# Working along a helical minibinder on a HicB-family antitoxin

The target is a HicB family antitoxin from Frondihabitans, and the binder is a 63-residue helical minibinder. HicB proteins are best known for neutralizing HicA toxins. The complexes and binding outcomes described here all came out of a structure prediction model, not from measurements, so whether any of these designs really binds is unknown.

Target sequence: MSGSTYEVLVTRENGTWLGEVTNREGIQTFSRTYSGLRAALAEAIHVMDDLDDGALVETKWTFENVEDEFLSAIELGRQRRSLEERAAELVRNTARVAELLQSKGYSVRDISGALEMSPGRVSQILAPGAKKSVGASGSTMSAPRRAG

Starting binder sequence: NREEEKEYYVEAQRALLAGNIDRGYEILQEILRLFGDSKNGQKIARLSRERYEELQLILEENQ

Co-folded model of the target and the binder:
């Protein structure tokens, strides 16, 4: 990759969110909401640089005229999303490993002991059909299907 | 061409960011007239229309 990261400056003026890419001309937008601004910026970047749908874009965000309390909420949201993504990955890896160990002849008791899960939960993971919905079920403190 | 379509998008966003709703609408209509048959032109027109509608909501909230 060319090492390019889009540098984004976000400001809030009179209740409106403004955003611009500072290291590439011609990409700027606005929205009534912060989430709307993020969506509008992402779409503008994709169009202006002719990115394929689904292309991953690296961005570095800088904020001006935004209260510290709101910035703290943004950071918490990022941390929550990161935790949810890691939990989803863990659920997928747990299922993969449980299936592999079963194929090698390990008992559900040994598998559950290694994974630090109940034997009942491991049996659910290994049941027919669970593989098709692996992203929907897992054990977390608040997300019964990994989000889930 | 693709660069012309993008220049119209930039001009539309500049007008809308300045609160010039009538100018933004005129540019949107030009994008549709000039580039409405191309895939990129349709994308740019859609983005411009979305920002035009968003500005209308902002102006209504500030009445």
């Amino acid at each position: 990759m060319s090492g390019s990261t889009y540098e984004v400056l976000v400001t809030r003026e009179n209740g409106t969110w403004l955003g611009e890419v500072t290291n590439r001309e011609g990409i700027q937008t606005f929205s009534r909401t912060y989430s709307g601004l993020r969506a509008a910026l992402a779409e503008a970047i994709h169009v202006m640089d002719d990115l394929d749908d689904g292309a991953l874009v690296e961005t570095k965000w800088t904020f001006e005229n935004v209260e510290d309390e709101f910035l703290s909420a943004i950071e918490l949201g990022r941390q929550r999303r990161s935790l949810e993504e890691r939990a989803a990955e863990l659920v997928r890896n747990t299922a993969r490993v449980a299936e592999l160990l079963q194929s090698k002849g390990y008992s559900v008791r040994d598998i559950s002991g290694a994974l630090e899960m109940s034997p009942g939960r491991v049996s659910q993971i290994l049941a027919p059909g669970a593989k098709k919905s692996v992203g929907a079920s897992g054990s977390t403190m608040s997300a019964p299907r990994r989000a889930g | 061409n693709r660069e012309e379509e993008k220049e119209y998008y930039v001009e539309a966003q500049r007008a809308l960011l300045a609160g010039n709703i009538d100018r933004g609408y005129e540019i949107l209509q030009e994008i549709l007239r000039l580039f409405g048959d191309s895939k990129n032109g349709q994308k740019i027109a859609r983005l411009s229309r979305e920002r035009y509608e968003e500005l209308q909501l902002i102006l209504e909230e500030n009445q």

The starting design laid its helices 1 and 3 against the target. On helix 1, the binder's Arg2 and Lys6 formed salt bridges with target Asp50, while Leu16 and Leu17 lay against target Phe30. On helix 3, Ile44 and Leu47 met target Val47, and Arg46 paired with target Glu43. Further along, Arg51, Glu54, Leu55 and Ile58 gathered around target Phe30, and Glu54 and Glu61 both formed salt bridges with target Arg32. Each variant below is compared with the parent sequence, meaning the best design so far.

## 1. K6Y with I58D

Against the parent sequence, K6Y together with I58D was predicted to leave a much poorer binder, so the parent stayed. Lys6, on helix 1, had bridged to target Asp50, hydrogen-bonded to the backbone of Met48 and covered that residue's side chain. Ile58, on helix 3, had rested on target Phe30 and Arg32. The model found no reliable placement for the pair, so the new contacts can't be read. A likely factor is that tyrosine has no positive charge to offer Asp50, but the two replacements can't be separated.

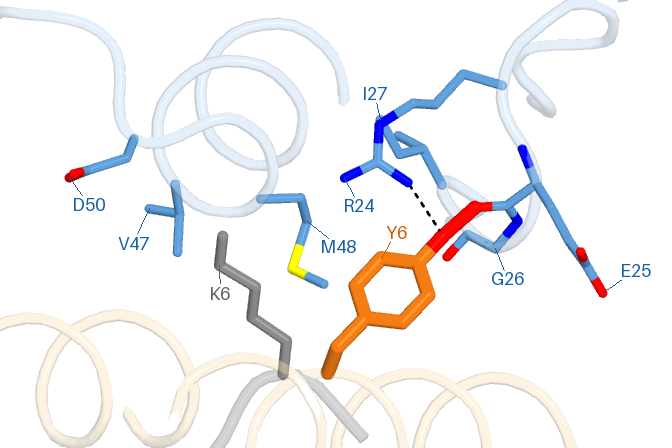
K6Y in close-up, with the old side chain in gray, the new one in orange and target residues including Val47, Met48 and Asp50 in blue. Dashes in these pictures mark polar contacts in a single prediction; some don't hold up in repeat predictions, and the text doesn't count them.

## 2. L17K

Applied to the parent sequence, L17K was predicted to disfavor binding, and it was not carried forward. Leu17 sits on helix 1, where it had packed against target Gln28 and Phe30. Lys17 gave up both contacts and formed a salt bridge with target Glu20 instead, while the binder's Gln13 moved onto Gln28. The new bridge probably didn't make up for the lost nonpolar contact with Phe30.

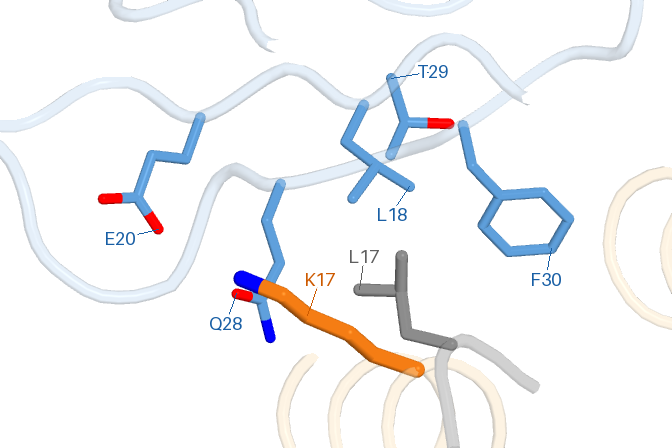
L17K in close-up, with target residues Glu20, Gln28 and Phe30 among those drawn.

## 3. L16V with R51M

Swap in L16V and R51M, and the binder was predicted to end up far weaker; the parent sequence stood. Leu16, on helix 1, had packed on target Phe30. Arg51, on helix 3, had covered the same phenylalanine and hydrogen-bonded to its backbone. No dependable pose came back. Methionine's side chain can't make an ordinary hydrogen bond like arginine's, which may have mattered, though the shorter Val16 could also have contributed.

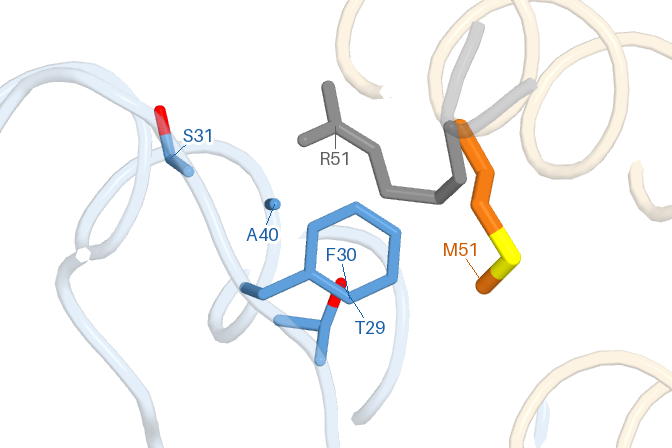
R51M in close-up, with target residues Thr29, Phe30, Ser31 and Ala40.

## 4. R51W

If we introduced R51W, what we would see, according to the prediction, was much looser binding. The parent sequence was kept. This variant tested position 51 alone, replacing the arginine that had packed on target Phe30 and hydrogen-bonded to its backbone. The model could not place the complex with confidence. Tryptophan is bulky and rigid, so it may simply have been too large here, although the contacts can't confirm that.

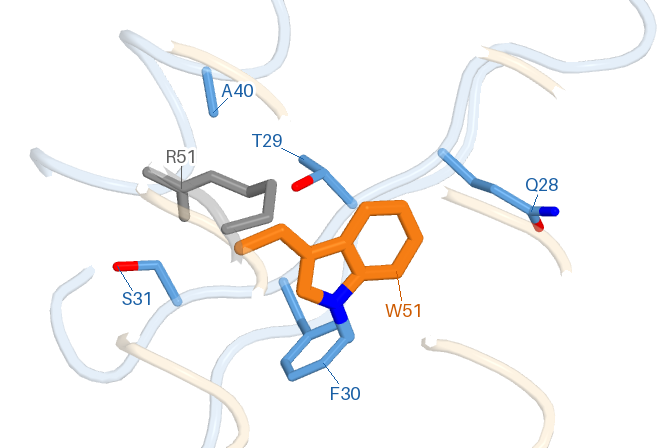
R51W in close-up, with Gln28, Thr29, Phe30, Ser31 and Ala40 of the target.

## 5. I58Y

Against the parent sequence, I58Y was predicted to leave a poorer binder, and the parent went forward unchanged. Ile58, on helix 3, had packed on target Phe30 and Arg32. Tyr58 made only slight contact with target Asn14 and Arg32. Nearby, the binder's Glu54 lost its packing on Phe30 and its salt bridge with Arg32, and Leu47 came off Val47. Tyr9 gained a hydrogen bond to the backbone of Gln28, and Lys39 a salt bridge with Asp53. The larger aromatic ring probably fitted poorly beside Phe30.

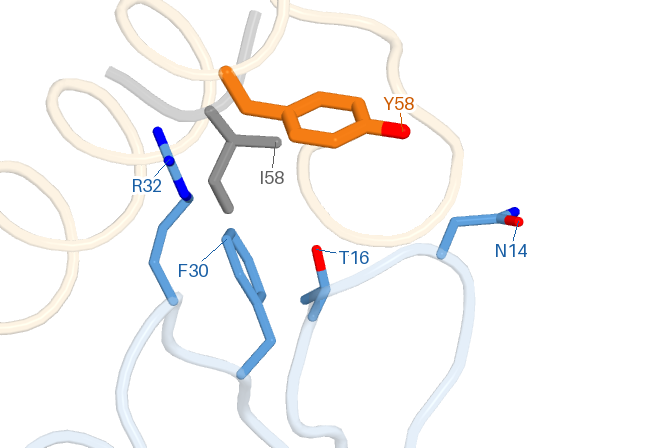
I58Y in close-up, with target residues Asn14, Thr16, Phe30 and Arg32.

## 6. R46Y with E54L

Applied to the parent sequence, R46Y plus E54L was predicted to disfavor binding, so neither was kept. Both positions are on helix 3. Arg46 had paired with target Glu43, whereas Tyr46 held no lasting contact with the target. Leu54 still packed on Phe30, Ser31 and Arg32, but Glu54's hydrogen bonds to Ser31 and the backbone of Arg32 were gone, as was its salt bridge with Arg32. Losing two charge pairings at once is a plausible cause, with the share of each replacement unknown.

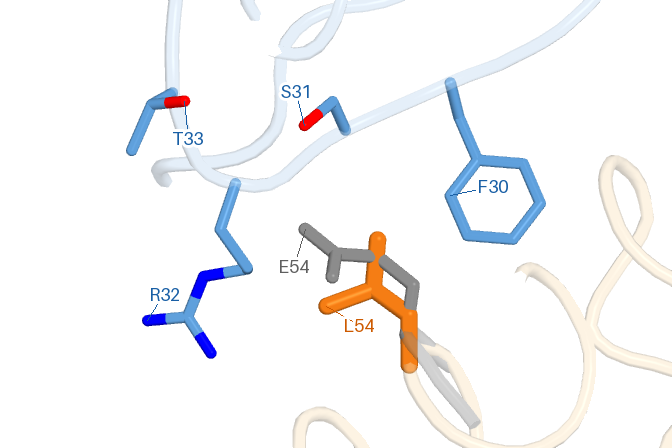
E54L in close-up, with target residues Phe30, Ser31, Arg32 and Thr33.

## 7. E54F with L55M

Swap in E54F and L55M, and the binder was predicted to end up weaker; the parent sequence remained in place. Phe54 kept the packing on target Phe30, Ser31 and Arg32 and added Thr16, but it could not replace Glu54's hydrogen bonds or salt bridge. Met55 packed on Phe30 just as Leu55 had. Elsewhere, Leu47 lost Val47 and Leu57 lost Arg32, while Tyr9, Lys39 and Lys43 gained contacts. The missing negative charge opposite Arg32 is the likeliest explanation, though the variant doesn't isolate it.

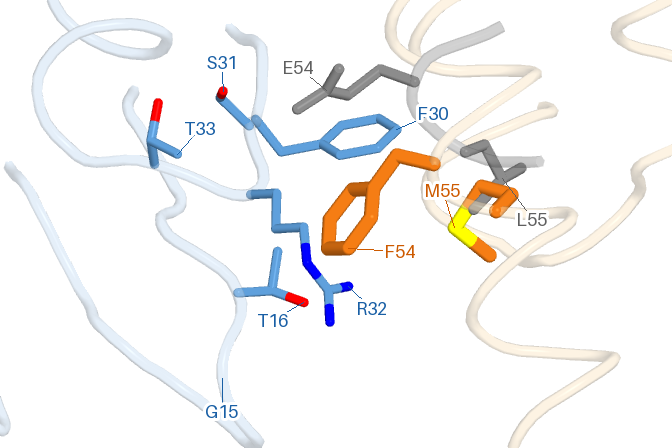
E54F and L55M in close-up, with target residues including Thr16, Phe30, Ser31 and Arg32.

## 8. E50I with I58D

If we introduced E50I and I58D, what we would see, by prediction, was much looser binding, and the parent sequence stayed. Glu50, on helix 3, had sat near target Glu43, two like charges close together. Ile58 had packed on target Phe30 and Arg32. The model gave no trustworthy pose. Asp58 is small and charged, so it would probably have been a poor partner for Phe30, but the effect of E50I can't be told apart from it.

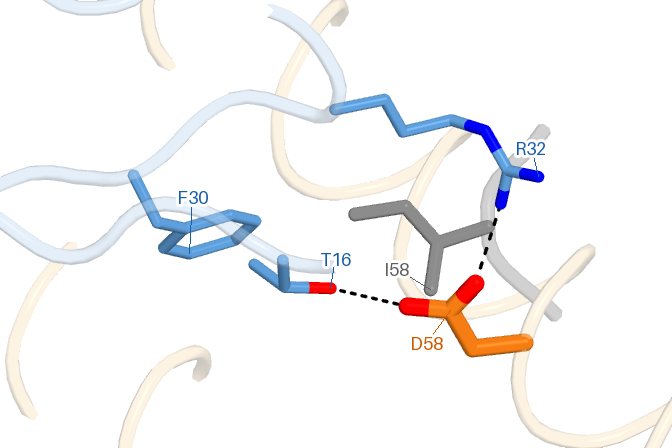
I58D in close-up, with target residues Thr16, Phe30 and Arg32.

## 9. E54F with E61N

Against the parent sequence, E54F with E61N was predicted to leave a much poorer binder, and nothing was carried forward. Glu54 and Glu61, both on helix 3, had each formed a salt bridge with target Arg32, and Glu54 had also hydrogen-bonded to Ser31 and the backbone of Arg32. No firm pose emerged to show what replaced them. Phenylalanine and asparagine are both uncharged, so Arg32 probably lost both of its acidic partners.

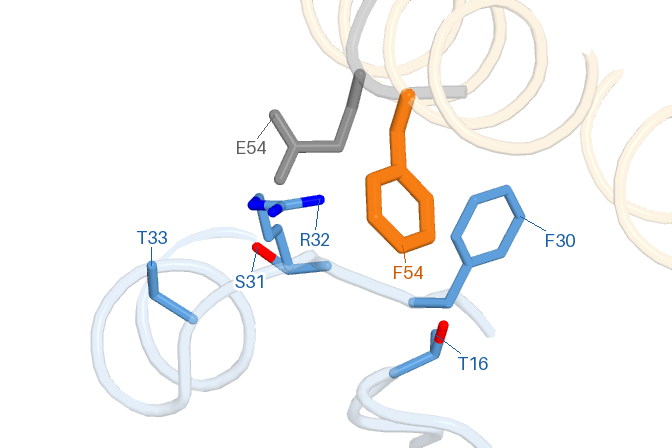
E54F in close-up, with Thr16, Phe30, Ser31, Arg32 and Thr33 of the target.

## 10. R51N

Applied to the parent sequence, R51N was predicted to favor binding, and it became the new parent. Asn51 still packed on target Phe30 and hydrogen-bonded to its backbone, and it added a hydrogen bond to Thr29. On helix 1, Tyr9 and Gln13 both gained hydrogen bonds to the backbone of Gln28. Leu47 exchanged Val47 for Ala44, Glu50 was no longer close to Glu43, and Glu54 lost its salt bridge with Arg32. A compact polar side chain seems to suit this spot.

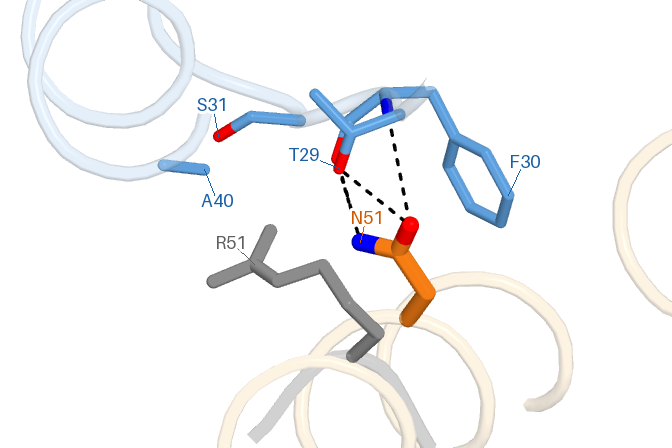
R51N in close-up, with target residues Thr29, Phe30, Ser31 and Ala40.

## 11. Q13I with L47M

Swap in Q13I and L47M, and the binder was predicted to end up stronger, so both joined the parent sequence. On helix 1, Gln13 had hydrogen-bonded to the backbone of target Gln28; Ile13 packed on Gln28, Thr29 and Phe30 instead. On helix 3, Leu47 had touched Ala40, Glu43 and Ala44, while Met47 packed on Glu43, Ala44 and Val47. Glu54 regained its salt bridge with Arg32, although Asn51 lost its hydrogen bond to Phe30's backbone. Added nonpolar contact probably helped, but the credit can't be divided.

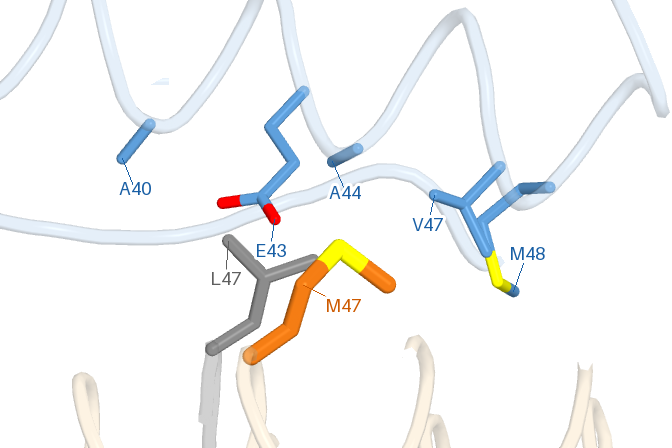
L47M in close-up, with target residues Ala40, Glu43, Ala44, Val47 and Met48.

## 12. R14L with L17F

If we introduced R14L and L17F, what we would see was looser binding, as the model predicted it, and the parent sequence was retained. Arg14, on helix 1, had formed a salt bridge with target Glu25. Leu14 lost that and only grazed Gln28. Phe17 packed on Gln28 and Phe30 as Leu17 had, and Met47 gained contact with Met48. The lost charge pair is the clearest deficit, though a cost from the larger Phe17 can't be excluded.

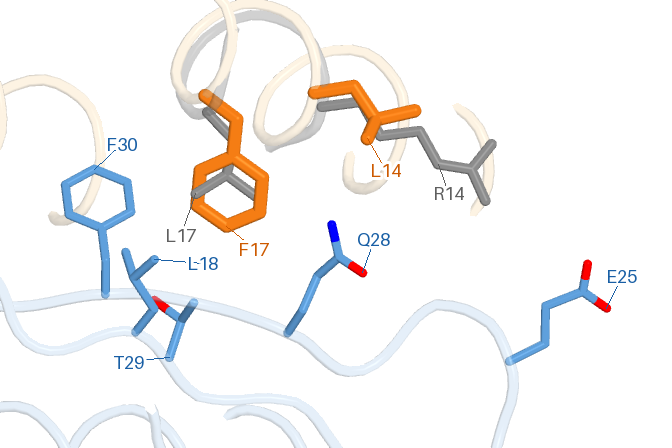
R14L and L17F in close-up, with target residues including Glu25, Gln28 and Phe30.

## 13. N40L

Against the parent sequence, N40L was predicted to leave a much poorer binder, so Asn40 stayed. This residue, at the start of helix 3, had made only light contact with target Val47 and Asp50. With leucine there, the model reached no confident arrangement. Leucine is nonpolar and can't hydrogen-bond through its side chain, which may suit a site beside Asp50 badly, but such slight contacts don't explain so large a drop.

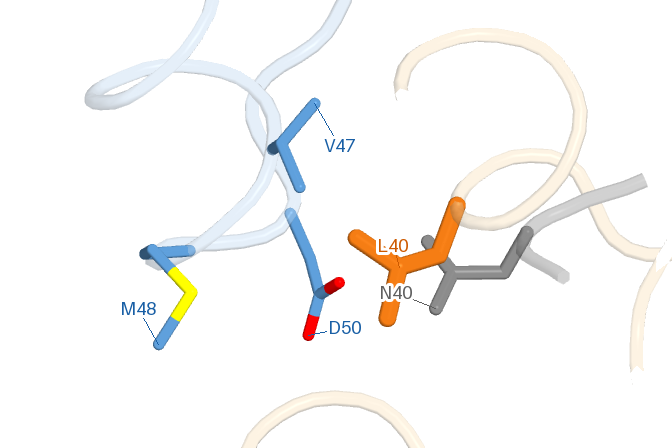
N40L in close-up, with target residues Val47, Met48 and Asp50.

## 14. D22E

Applied to the parent sequence, D22E was predicted to disfavor binding strongly, and it was dropped. Asp22 lies on helix 2 and had no lasting contact with the target; neither did Glu22. The differences appeared on helix 1, where Tyr9 lost its hydrogen bond to the backbone of Gln28 and Ile13 lost its packing on Thr29 and Phe30. The charge was unchanged and the side chain only slightly longer, so the contacts don't show why the effect was so large.

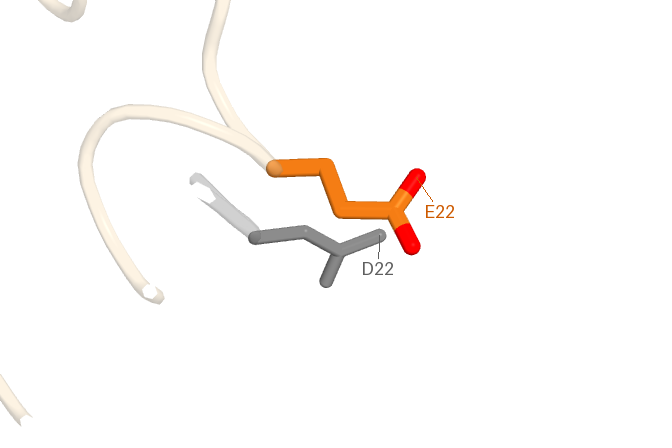
D22E in close-up, with no target residue near enough to be drawn.

## 15. L17I

Swap in L17I, and the binder was predicted to end up binding much like the parent sequence, which was kept. Ile17 packed on target Gln28 and Phe30, exactly the residues Leu17 had covered. The two side chains are equally large and both nonpolar, which probably accounts for the even result.

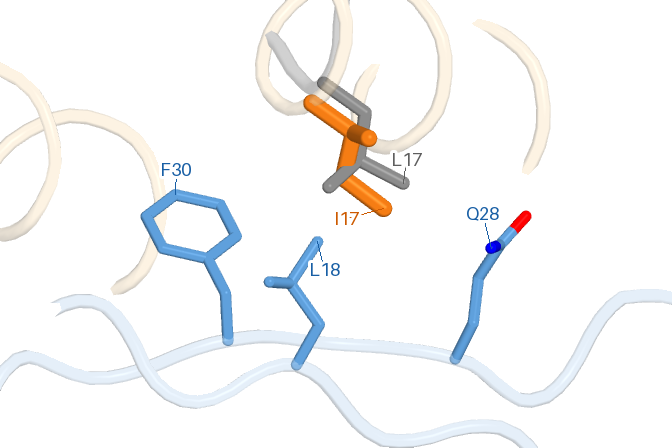
L17I in close-up, with target residues Leu18, Gln28 and Phe30.

## 16. N40L with L55A

If we introduced N40L and L55A, what we would see was predicted to be much looser binding, and the parent sequence held. Leu40 touched Val47 and Asp50 as lightly as Asn40 had, and Ala55 still packed on Phe30. The one listed loss was Glu54's hydrogen bond to Ser31. That seems too little to explain the size of the drop. N40L had already done badly alone, so any added cost from L55A is unclear.

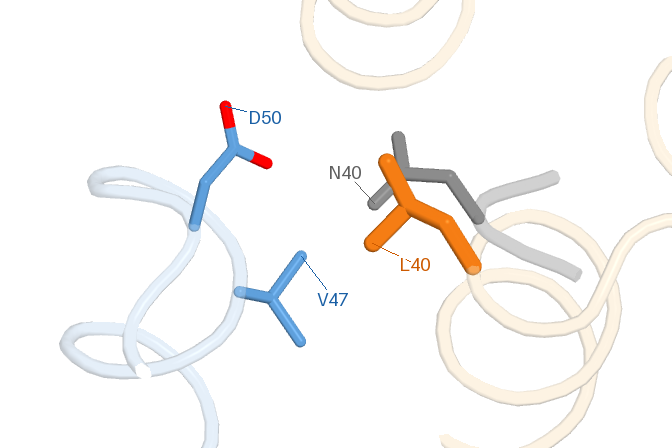
N40L in close-up, with target residues Val47 and Asp50.

## 17. L17I with E61D

Against the parent sequence, L17I with E61D was predicted to leave the binder essentially unchanged, and the parent was not replaced. Ile17 again covered target Gln28 and Phe30, and Asp61 kept the salt bridge with Arg32. Asn51 and the backbone of Glu50 also gained hydrogen bonds to Arg146, near the target's C-terminal end, without a predicted gain in binding. Keeping both the nonpolar contact and the acid probably explains the steady result.

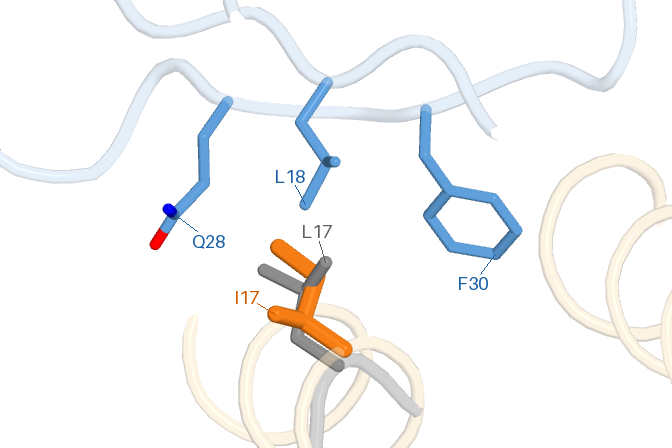
L17I in close-up, with target residues Leu18, Gln28 and Phe30.

## 18. R2K with N40L

Applied to the parent sequence, R2K plus N40L was predicted to disfavor binding by a wide margin, so the parent stood. Arg2, near the start of helix 1, had formed a salt bridge with target Asp50, and Asn40 had lightly touched Val47 and Asp50. The model offered no reliable pose. Lysine keeps the positive charge, so N40L, already poor alone, is the more likely source of the trouble, but R2K was never tested by itself.

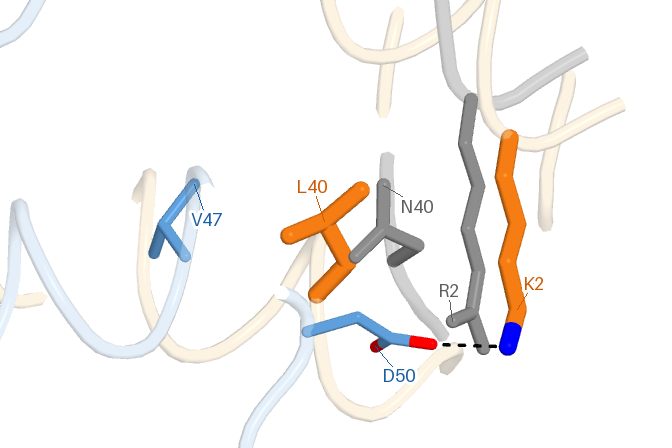
R2K and N40L in close-up, with target residues Val47 and Asp50.

## The final design

The best design overall was the parent sequence set by variant 11, carrying Q13I, L47M and R51N. It was predicted to bind far better than the starting design, and the model was confident of its interface.

Final binder sequence: NREEEKEYYVEAIRALLAGNIDRGYEILQEILRLFGDSKNGQKIARMSRENYEELQLILEENQ

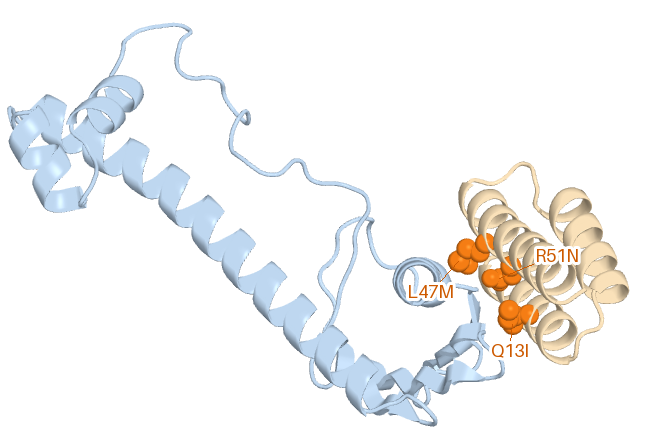
The whole final complex, with the target in pale blue, the binder in pale orange and the side chains that differ from the start as orange spheres.

## What this target wants from a binder

The predictions favor a binder that covers target Phe30 from two helices. On helix 1, positions 13, 16 and 17 face it. Position 17 accepted leucine or isoleucine equally, while lysine was predicted to be worse. Isoleucine at 13 came with an improvement, but alongside L47M, so its own share is unknown. On helix 3, Leu55 and Ile58 serve the same surface. Tyrosine at 58 did poorly alone, and aspartate failed there in two pairs.

Position 51 favored a small polar side chain: asparagine improved the prediction, tryptophan alone was much worse, and methionine failed in a pair. Around target Arg32, acids at 54 and 61 look worth keeping. Each uncharged replacement at 54 came out worse, though always with a partner change, and aspartate at 61 preserved the salt bridge.

At the other end, the predictions favor basic residues facing the target's acids: Arg2 and Lys6 toward Asp50, Arg14 toward Glu25 and Arg46 toward Glu43. The evidence for these is softer, because replacements there were tested only in pairs. Methionine at 47 suits the surface formed by Glu43, Ala44 and Val47, again with shared credit.

Finally, avoid leucine at 40 and be wary of changing Asp22. Both single replacements were predicted to be very costly, for reasons the contacts don't reveal.